Q: How does a minibinder grip a site where exposed strand edges need hydrogen-bond partners and charged side chains lie among greasy ones? The target is antibiotic biosynthesis monooxygenase from a Zetaproteobacteria bacterium.

Target: MPFTGYSAGTGEMLAMVISTLRIFTTPKSRSEVLGMLTAQVGPTRVQPGCLGCDLYRDVEDPGAITLVEEWESQAALDLRLRSEDYRSVLAAIELSREHPVIHFDTVIRRAGLEVVASARA

Starting binder: MSTTPDIYVELYERDGQILGNLYIDGRAVAVMDPQGRIRPSKRVPVEDLDDDDDDLADALRARRELAERYAPIFRAIFAAILR

Predicted complex (target, then binder):
């Protein structure tokens, strides 16, 4: 039974992944898309492996709605994408007036103020 | 004054370029482009908005002020990561 979540020899490190989904609404669809996606935020935040889930409007394109999710690993994201819960996201995508934009980005590094304090010590 | 905000930076790669996001208390505040420039995030959390689209201009102004205030911290964290 293989136990590598990454590749052979590197199972000790997990790379966090950011999922960014941008949906383009019309004035008629915007309220429905916002409602559908807002309802996803809480349940997604408590799914195993979720590090964050947030919904955004874009100041330069008021019709654009962006759902940003952060997952502890590619494996956690893969489970999210295959889940029944993700069907609600797919339904919101069907309301987009043009092809949605989606990115999956690997986090190279996450660091807070502690790295500044350590550098000054 | 009574509490310290939770501040962190995430770096990621897209299309062969390194990009950065600054978060304060879990909210996206600023971005760093591949040239190292810091700009306010154009994304406004839905939960920070009233029921009215008119709030987006005020939200952008507020995001710009935050990005300017925390830009030195953003650069310090970025520099520490790269050392």
């Amino acid at each position: 039974m293989p136990f590598t979540g990454y590749s052979a020899g590197t199972g000790e490190m997990l790379a966090m992944v950011i999922s960014t989904l941008r949906i383009f609404t019309t004035p008629k669809s915007r309220s429905e898309v916002l409602g559908m996606l807002t309802a996803q935020v809480g349940p997604t935040r408590v799914q195993p492996g979720c590090l964050g889930c947030d919904l955004y409007r874009d100041v330069e394109d008021p019709g654009a709605i962006t759902l940003v999710e952060e997952w502890e690993s590619q494996a956690a994201l893969d489970l999210r994408l295959r889940s029944e819960d993700y069907r609600s996201v797919l339904a919101a995508i069907e309301l987009s007036r043009e092809h949605p934009v989606i990115h999956f980005d690997t986090v190279i590094r996450r660091a807070g103020l502690e790295v500044v304090a350590s550098a000054r010590a | 004054m009574s509490t310290t905000p939770d501040i962190y930076v995430e770096l990621y790669e897209r299309d062969g370029q390194i990009l950065g996001n600054l978060y304060i208390d879990g909210r996206a505040v600023a971005v760093m482009d591949p040239q190292g420039r810091i700009r306010p995030s154009k994304r406004v959390p839905v939960e920070d908005l009233d029921d009215d689209d008119d709030d987006l201009a005020d939200a952008l102004r507020a995001r710009r002020e935050l990005a300017e205030r925390y830009a030195p911290i953003f650069r310090a964290i970025f520099a520490a990561i790269l050392r």

A: This binder pairs backbones with two target strands, adding salt bridges and helix packing. All structures and binding outcomes here are predictions, with no measured affinities behind them. Swaps are in the binder, the partners they touch are the target's, and the baseline is the best design so far.

Q: The first trial combines E13L, R14I and V46I. Glu13 grazes the target, Arg14 salt-bridges Asp105, and Val46 rests against Leu55, Tyr56 and Arg57. What is the effect?

A: Unfavourable: predicted binding suffers. Leu13 meets Ile108 and Ile46 adds Leu34, but Ile14 cannot pair charges with Asp105. That loss may outweigh the packing.

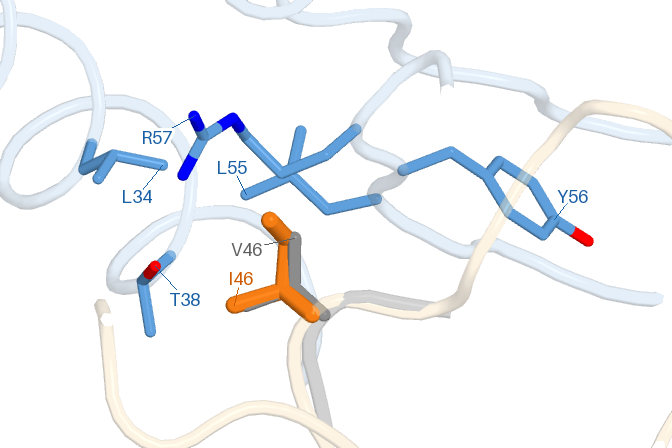
V46I near target Leu34 and Tyr56, with the old side chain gray, the new orange and target residues blue. Each close-up shows one of several predicted models, with close polar atoms joined by dashes; the description keeps to bonds found in a majority of the models.

Q: Glu10 salt-bridges Arg110 but lies near the negative Glu70. Is E10M likely to gain or lose affinity?

A: Likely neither; predicted affinity holds. Met10 touches Met16, Glu70, Val107 and Arg110. Packing and relieved repulsion may offset the lost bridge.

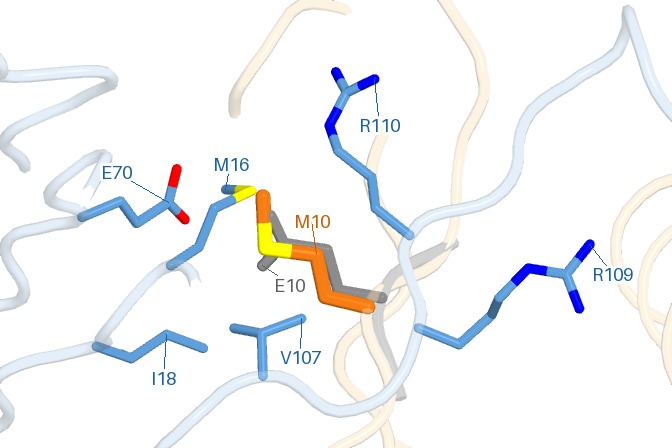
E10M among target Met16, Glu70, Val107 and Arg110.

Q: Val44 pairs backbones with Arg57. Is V44I stronger or weaker?

A: Neither; modelled binding is equivalent. Ile44 keeps that bond and reaches Val59, apparently too little to matter.

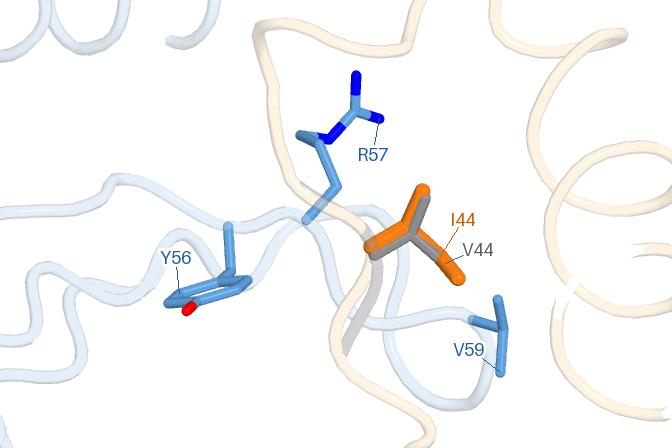
V44I beside target Arg57 and Val59.

Q: Tyr12 touches Asp105, while Arg14 and Lys42 salt-bridge Asp105 and Glu60 respectively. Do Y12H, R14Y and K42Q make a better binder?

A: No, a worse one, as predicted by the model. His12 hydrogen-bonds to Asp105, but both bridges vanish, suggesting these acids prefer positive partners.

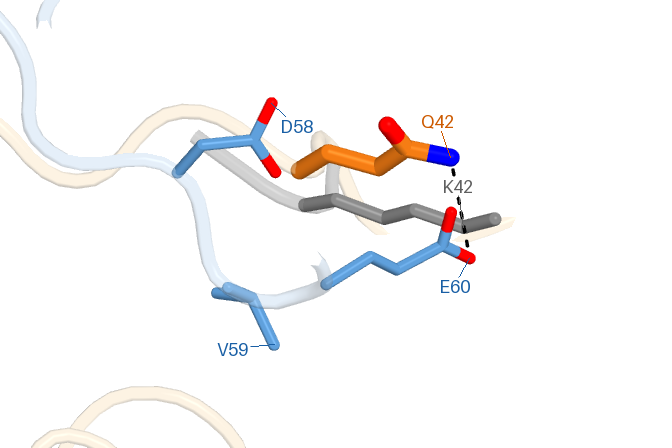
K42Q beside target Asp58, Val59 and Glu60.

Q: Tyr8 lies against Arg110, Val9 pairs backbones with Ala111, and Ala80 touches Val115. What affinity change is expected from Y8W, V9M and A80D?

A: None to speak of. Each replacement keeps the same partner, which may explain it.

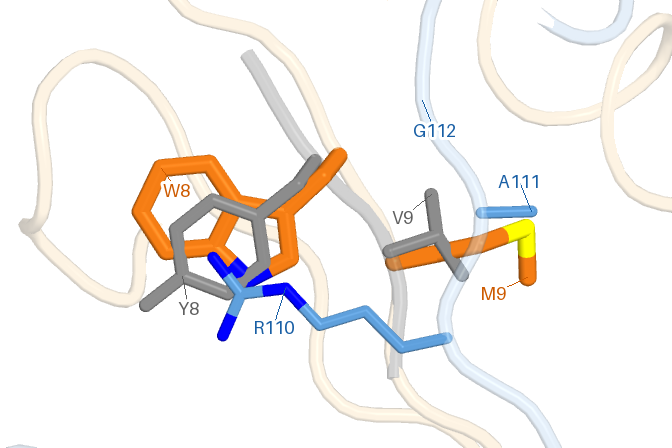
Y8W and V9M near target Arg110 and Ala111.

Q: Glu10 bridges to Arg110, Arg43 touches Tyr56, and Leu56 meets Pro62. Following E10Q, R43Q and L56I, how does binding compare with the baseline?

A: It is computed to be comparable. Gln10 hydrogen-bonds to Glu70, Gln43 to Thr66, and Ile56 shifts to Arg57 and Val59. The new bonds plausibly compensate for the bridge.

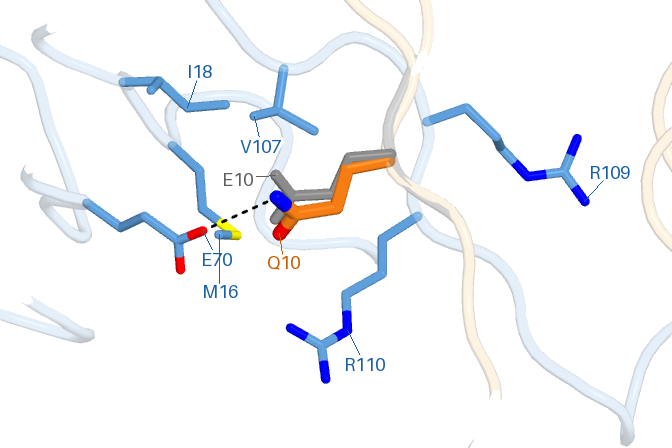
E10Q near target Glu70 and Arg110.

Q: Arg43 contacts Tyr56, Val44 bonds to Arg57, and Arg83 touches Ala119. What effect do R43W, V44I and R83S have?

A: Neutral: predicted binding is unaltered. Trp43 spreads across Thr20, Tyr56, Asp58, Thr66 and Val68, Ile44 adds Val59, and Ser83 lets go. The contacts don't explain why broader coverage brings nothing.

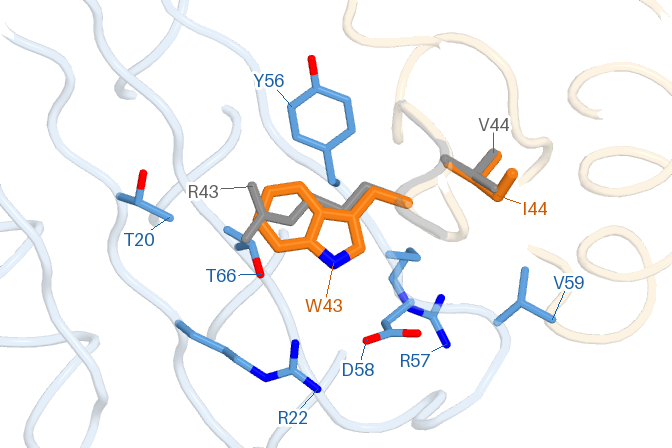
R43W and V44I near target Thr20, Tyr56 and Val59.

Q: Tyr8 leans on Arg110. Should Y8E alone gain or lose affinity?

A: It is predicted to gain, and becomes the baseline. Glu8 only brushes Arg110, though their opposite charges may attract. Elsewhere, binder Glu13 pairs backbones with Thr106 and binder Tyr12 reaches target Ile18, so the strand may seat better. Binder Lys42 trades its Glu60 bridge for Asp58.

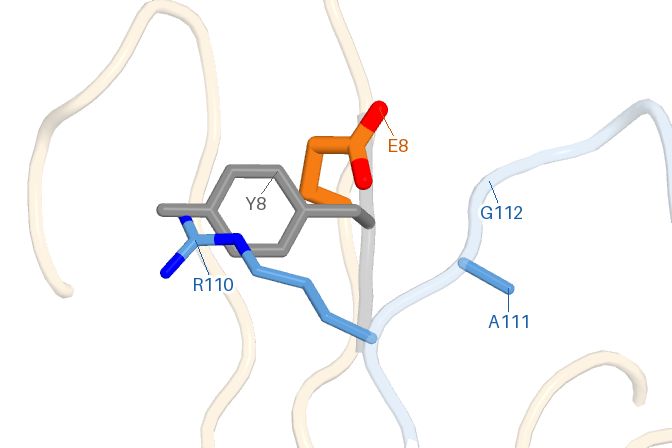
Y8E near target Arg110, Ala111 and Gly112.

Q: Leu11 touches Ile108 and pairs backbones with it and Arg109, Lys42 bridges to Asp58, and Arg83 grazes Ala119. Stronger or weaker with L11A, K42R and R83S?

A: Stronger in the prediction, so all three join Y8E in the baseline. Ala11 keeps the backbone bonds, Ser83 has no lasting contact, and Arg42 bridges both Asp58 and Glu60. Its broad guanidinium group could suit paired acids, but no swap is isolated.

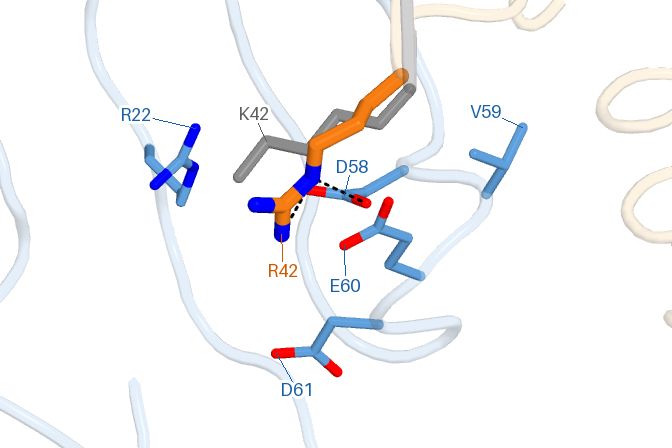
K42R beside target Asp58, Val59 and Glu60.

Q: Glu13 bonds to Thr106, while Arg43 and Pro45 touch Tyr56. Do E13I, R43W and P45N make a better binder?

A: No, its modelled binding is no different. Ile13 adds Ile108, Trp43 spreads out again, and Asn45 hydrogen-bonds to Asp54. Lost packing on target Leu34 and Pro62 may cancel these gains.

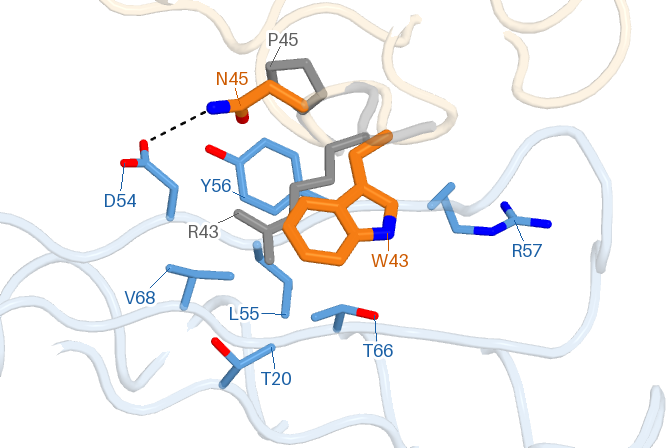
R43W and P45N near target Asp54, Tyr56 and Val68.

Q: Glu10 bridges to Arg110, Glu13 bonds to Thr106, and Ala80 meets Val115. What change is expected from E10H, E13Q and A80L?

A: A large predicted decrease. Gln13 and Leu80 add packing, but His10 loses the bridge and its Val107 contact, and binder Tyr12 leaves target Ile18. Since methionine and glutamine are tolerated at position 10, ring shape may matter more than lost charge.

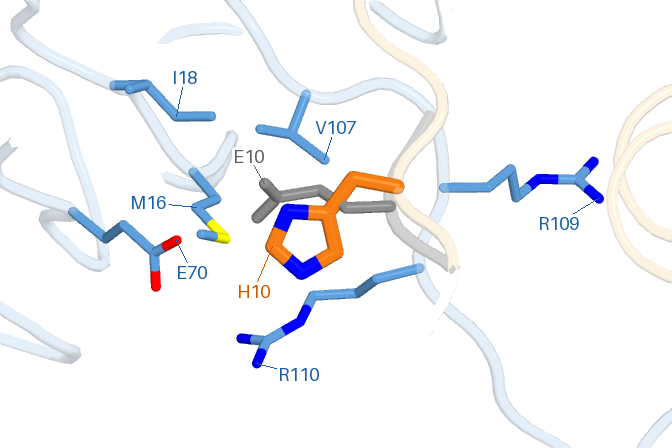
E10H near target Glu70, Val107 and Arg110.

Q: Glu10 pairs with Arg110, Arg43 touches Tyr56, and Leu60 touches Val59. How does the binder compare after E10F, R43P and L60V?

A: It is computed to bind far worse. Val60 keeps its partner, Phe10 packs without a bridge, Pro43 leaves Tyr56, and binder Glu13 loses its backbone bond. A bulky ring or a strand-distorting proline could be responsible.

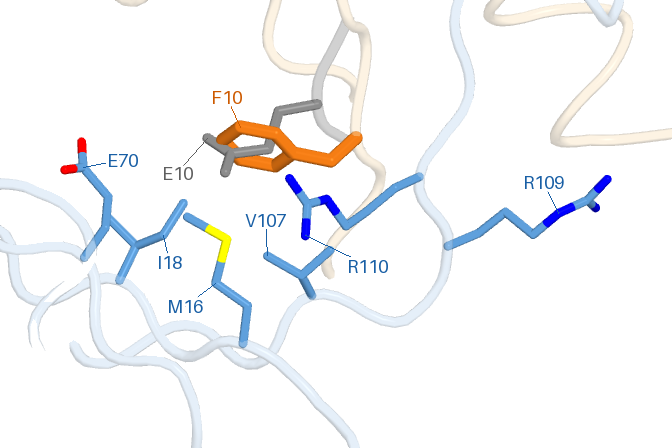
E10F near target Ile18, Val107 and Arg110.

Q: Tyr23 touches Arg110, Glu47 has no stable partner, and Ile77 nestles against Gly112, Leu113, Val115 and Val116. What is the effect of Y23Q, E47L and I77L?

A: Unfavourable: predicted binding suffers. Neither Gln23 nor Leu47 holds a contact, Leu77 misses Val115, and binder residues 80 to 82 shed packing. Looser helix contact or the missing tyrosine may be the cost.

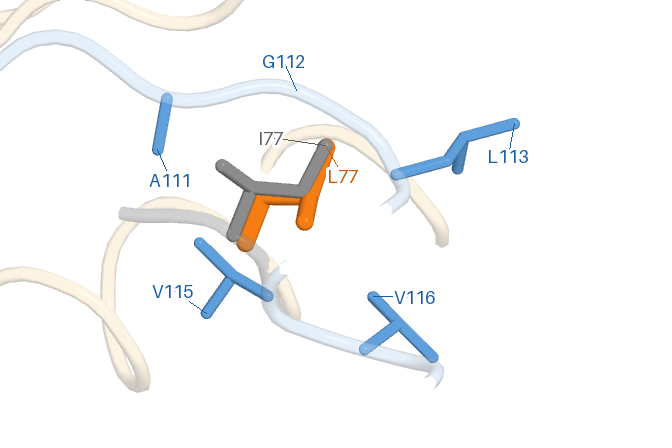
I77L near target Leu113, Val115 and Val116.

Q: Leu60 rests on Val59. Would L60M gain or lose affinity?

A: Likely neither; computed affinity holds. Met60 keeps that contact, presumably as a similar hydrophobic partner.

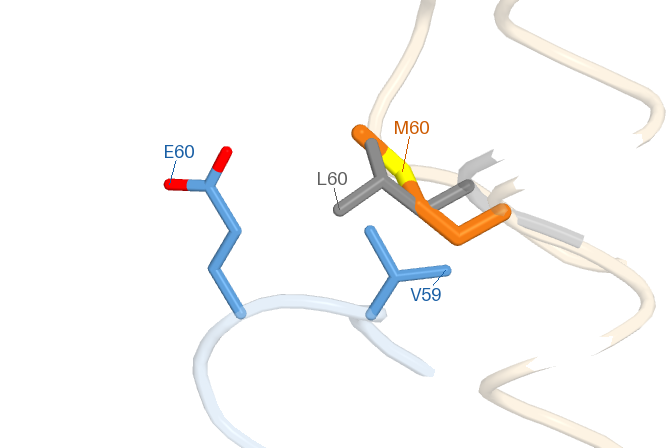
L60M near target Val59 and Glu60.

Q: Glu10 and Tyr23 meet Arg110, and Ile77 lies against the target helix. Stronger or weaker with E10F, Y23W and I77A?

A: Far weaker, the prediction says. Both new rings reach target Ile18, which binder Tyr12 leaves. Binder Glu13 loses its backbone bond, and Ala77 only skims Val116. The rings may displace the strand while alanine leaves a gap.

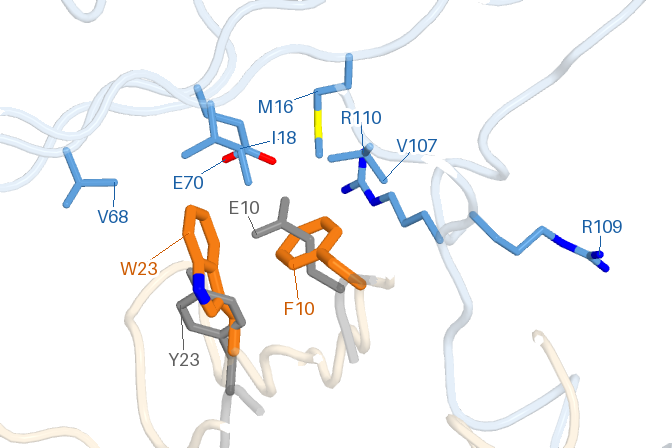
E10F and Y23W near target Ile18, Glu70 and Arg110.

Q: Ala59 hardly reaches the target's Val59. Does A59S make a better binder?

A: No, predicted binding is no different. Ser59 is equally peripheral, which probably explains it.

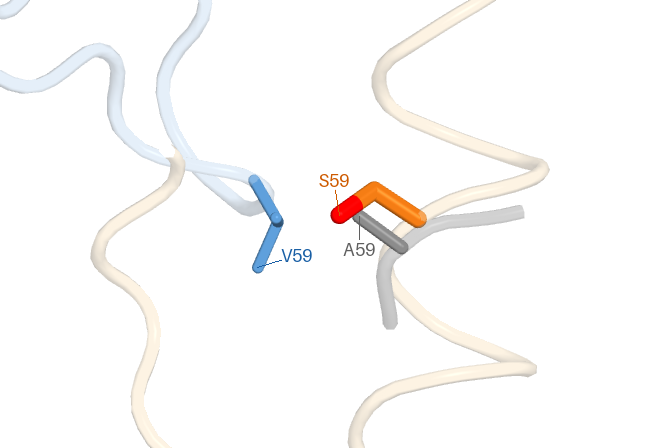
A59S near target Val59.

Q: Which design comes out best?

A: The one carrying Y8E, L11A, K42R and R83S, predicted to bind far better than the start. In its confidently modelled interface, Glu8 salt-bridges target Arg110.

Final binder: MSTTPDIEVEAYERDGQILGNLYIDGRAVAVMDPQGRIRPSRRVPVEDLDDDDDDLADALRARRELAERYAPIFRAIFAAILS

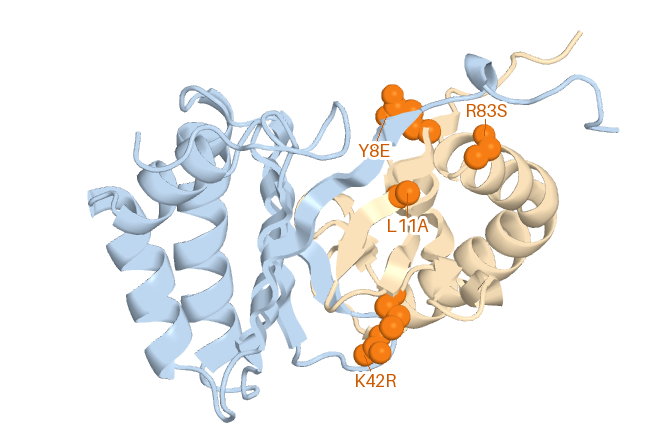
The final complex, target pale blue and binder pale orange, with changed side chains as orange spheres.

Q: What does this target want from a binder?

A: The predictions favour backbone pairing at two edges: binder residues 9, 11 and 13 along target Thr106 to Ala111, and 42, 44 and 46 along Leu55 to Val59. Around these they favour complementary charges, with Glu8 near Arg110, Arg14 at Asp105, and Arg42 at Asp58 and Glu60. Hydrophobic side chains complete the fit: Tyr12 against target Ile18, Val46 against Tyr56, and Ile77 against the target helix. Alanine suffices at 11.

They disfavour designs with rings at 10, proline at 43, an uncharged 14, or replacements for Tyr23 and Ile77, though these warnings all come from combined swaps. Extra contact, as with Trp43, is no guarantee of a predicted gain.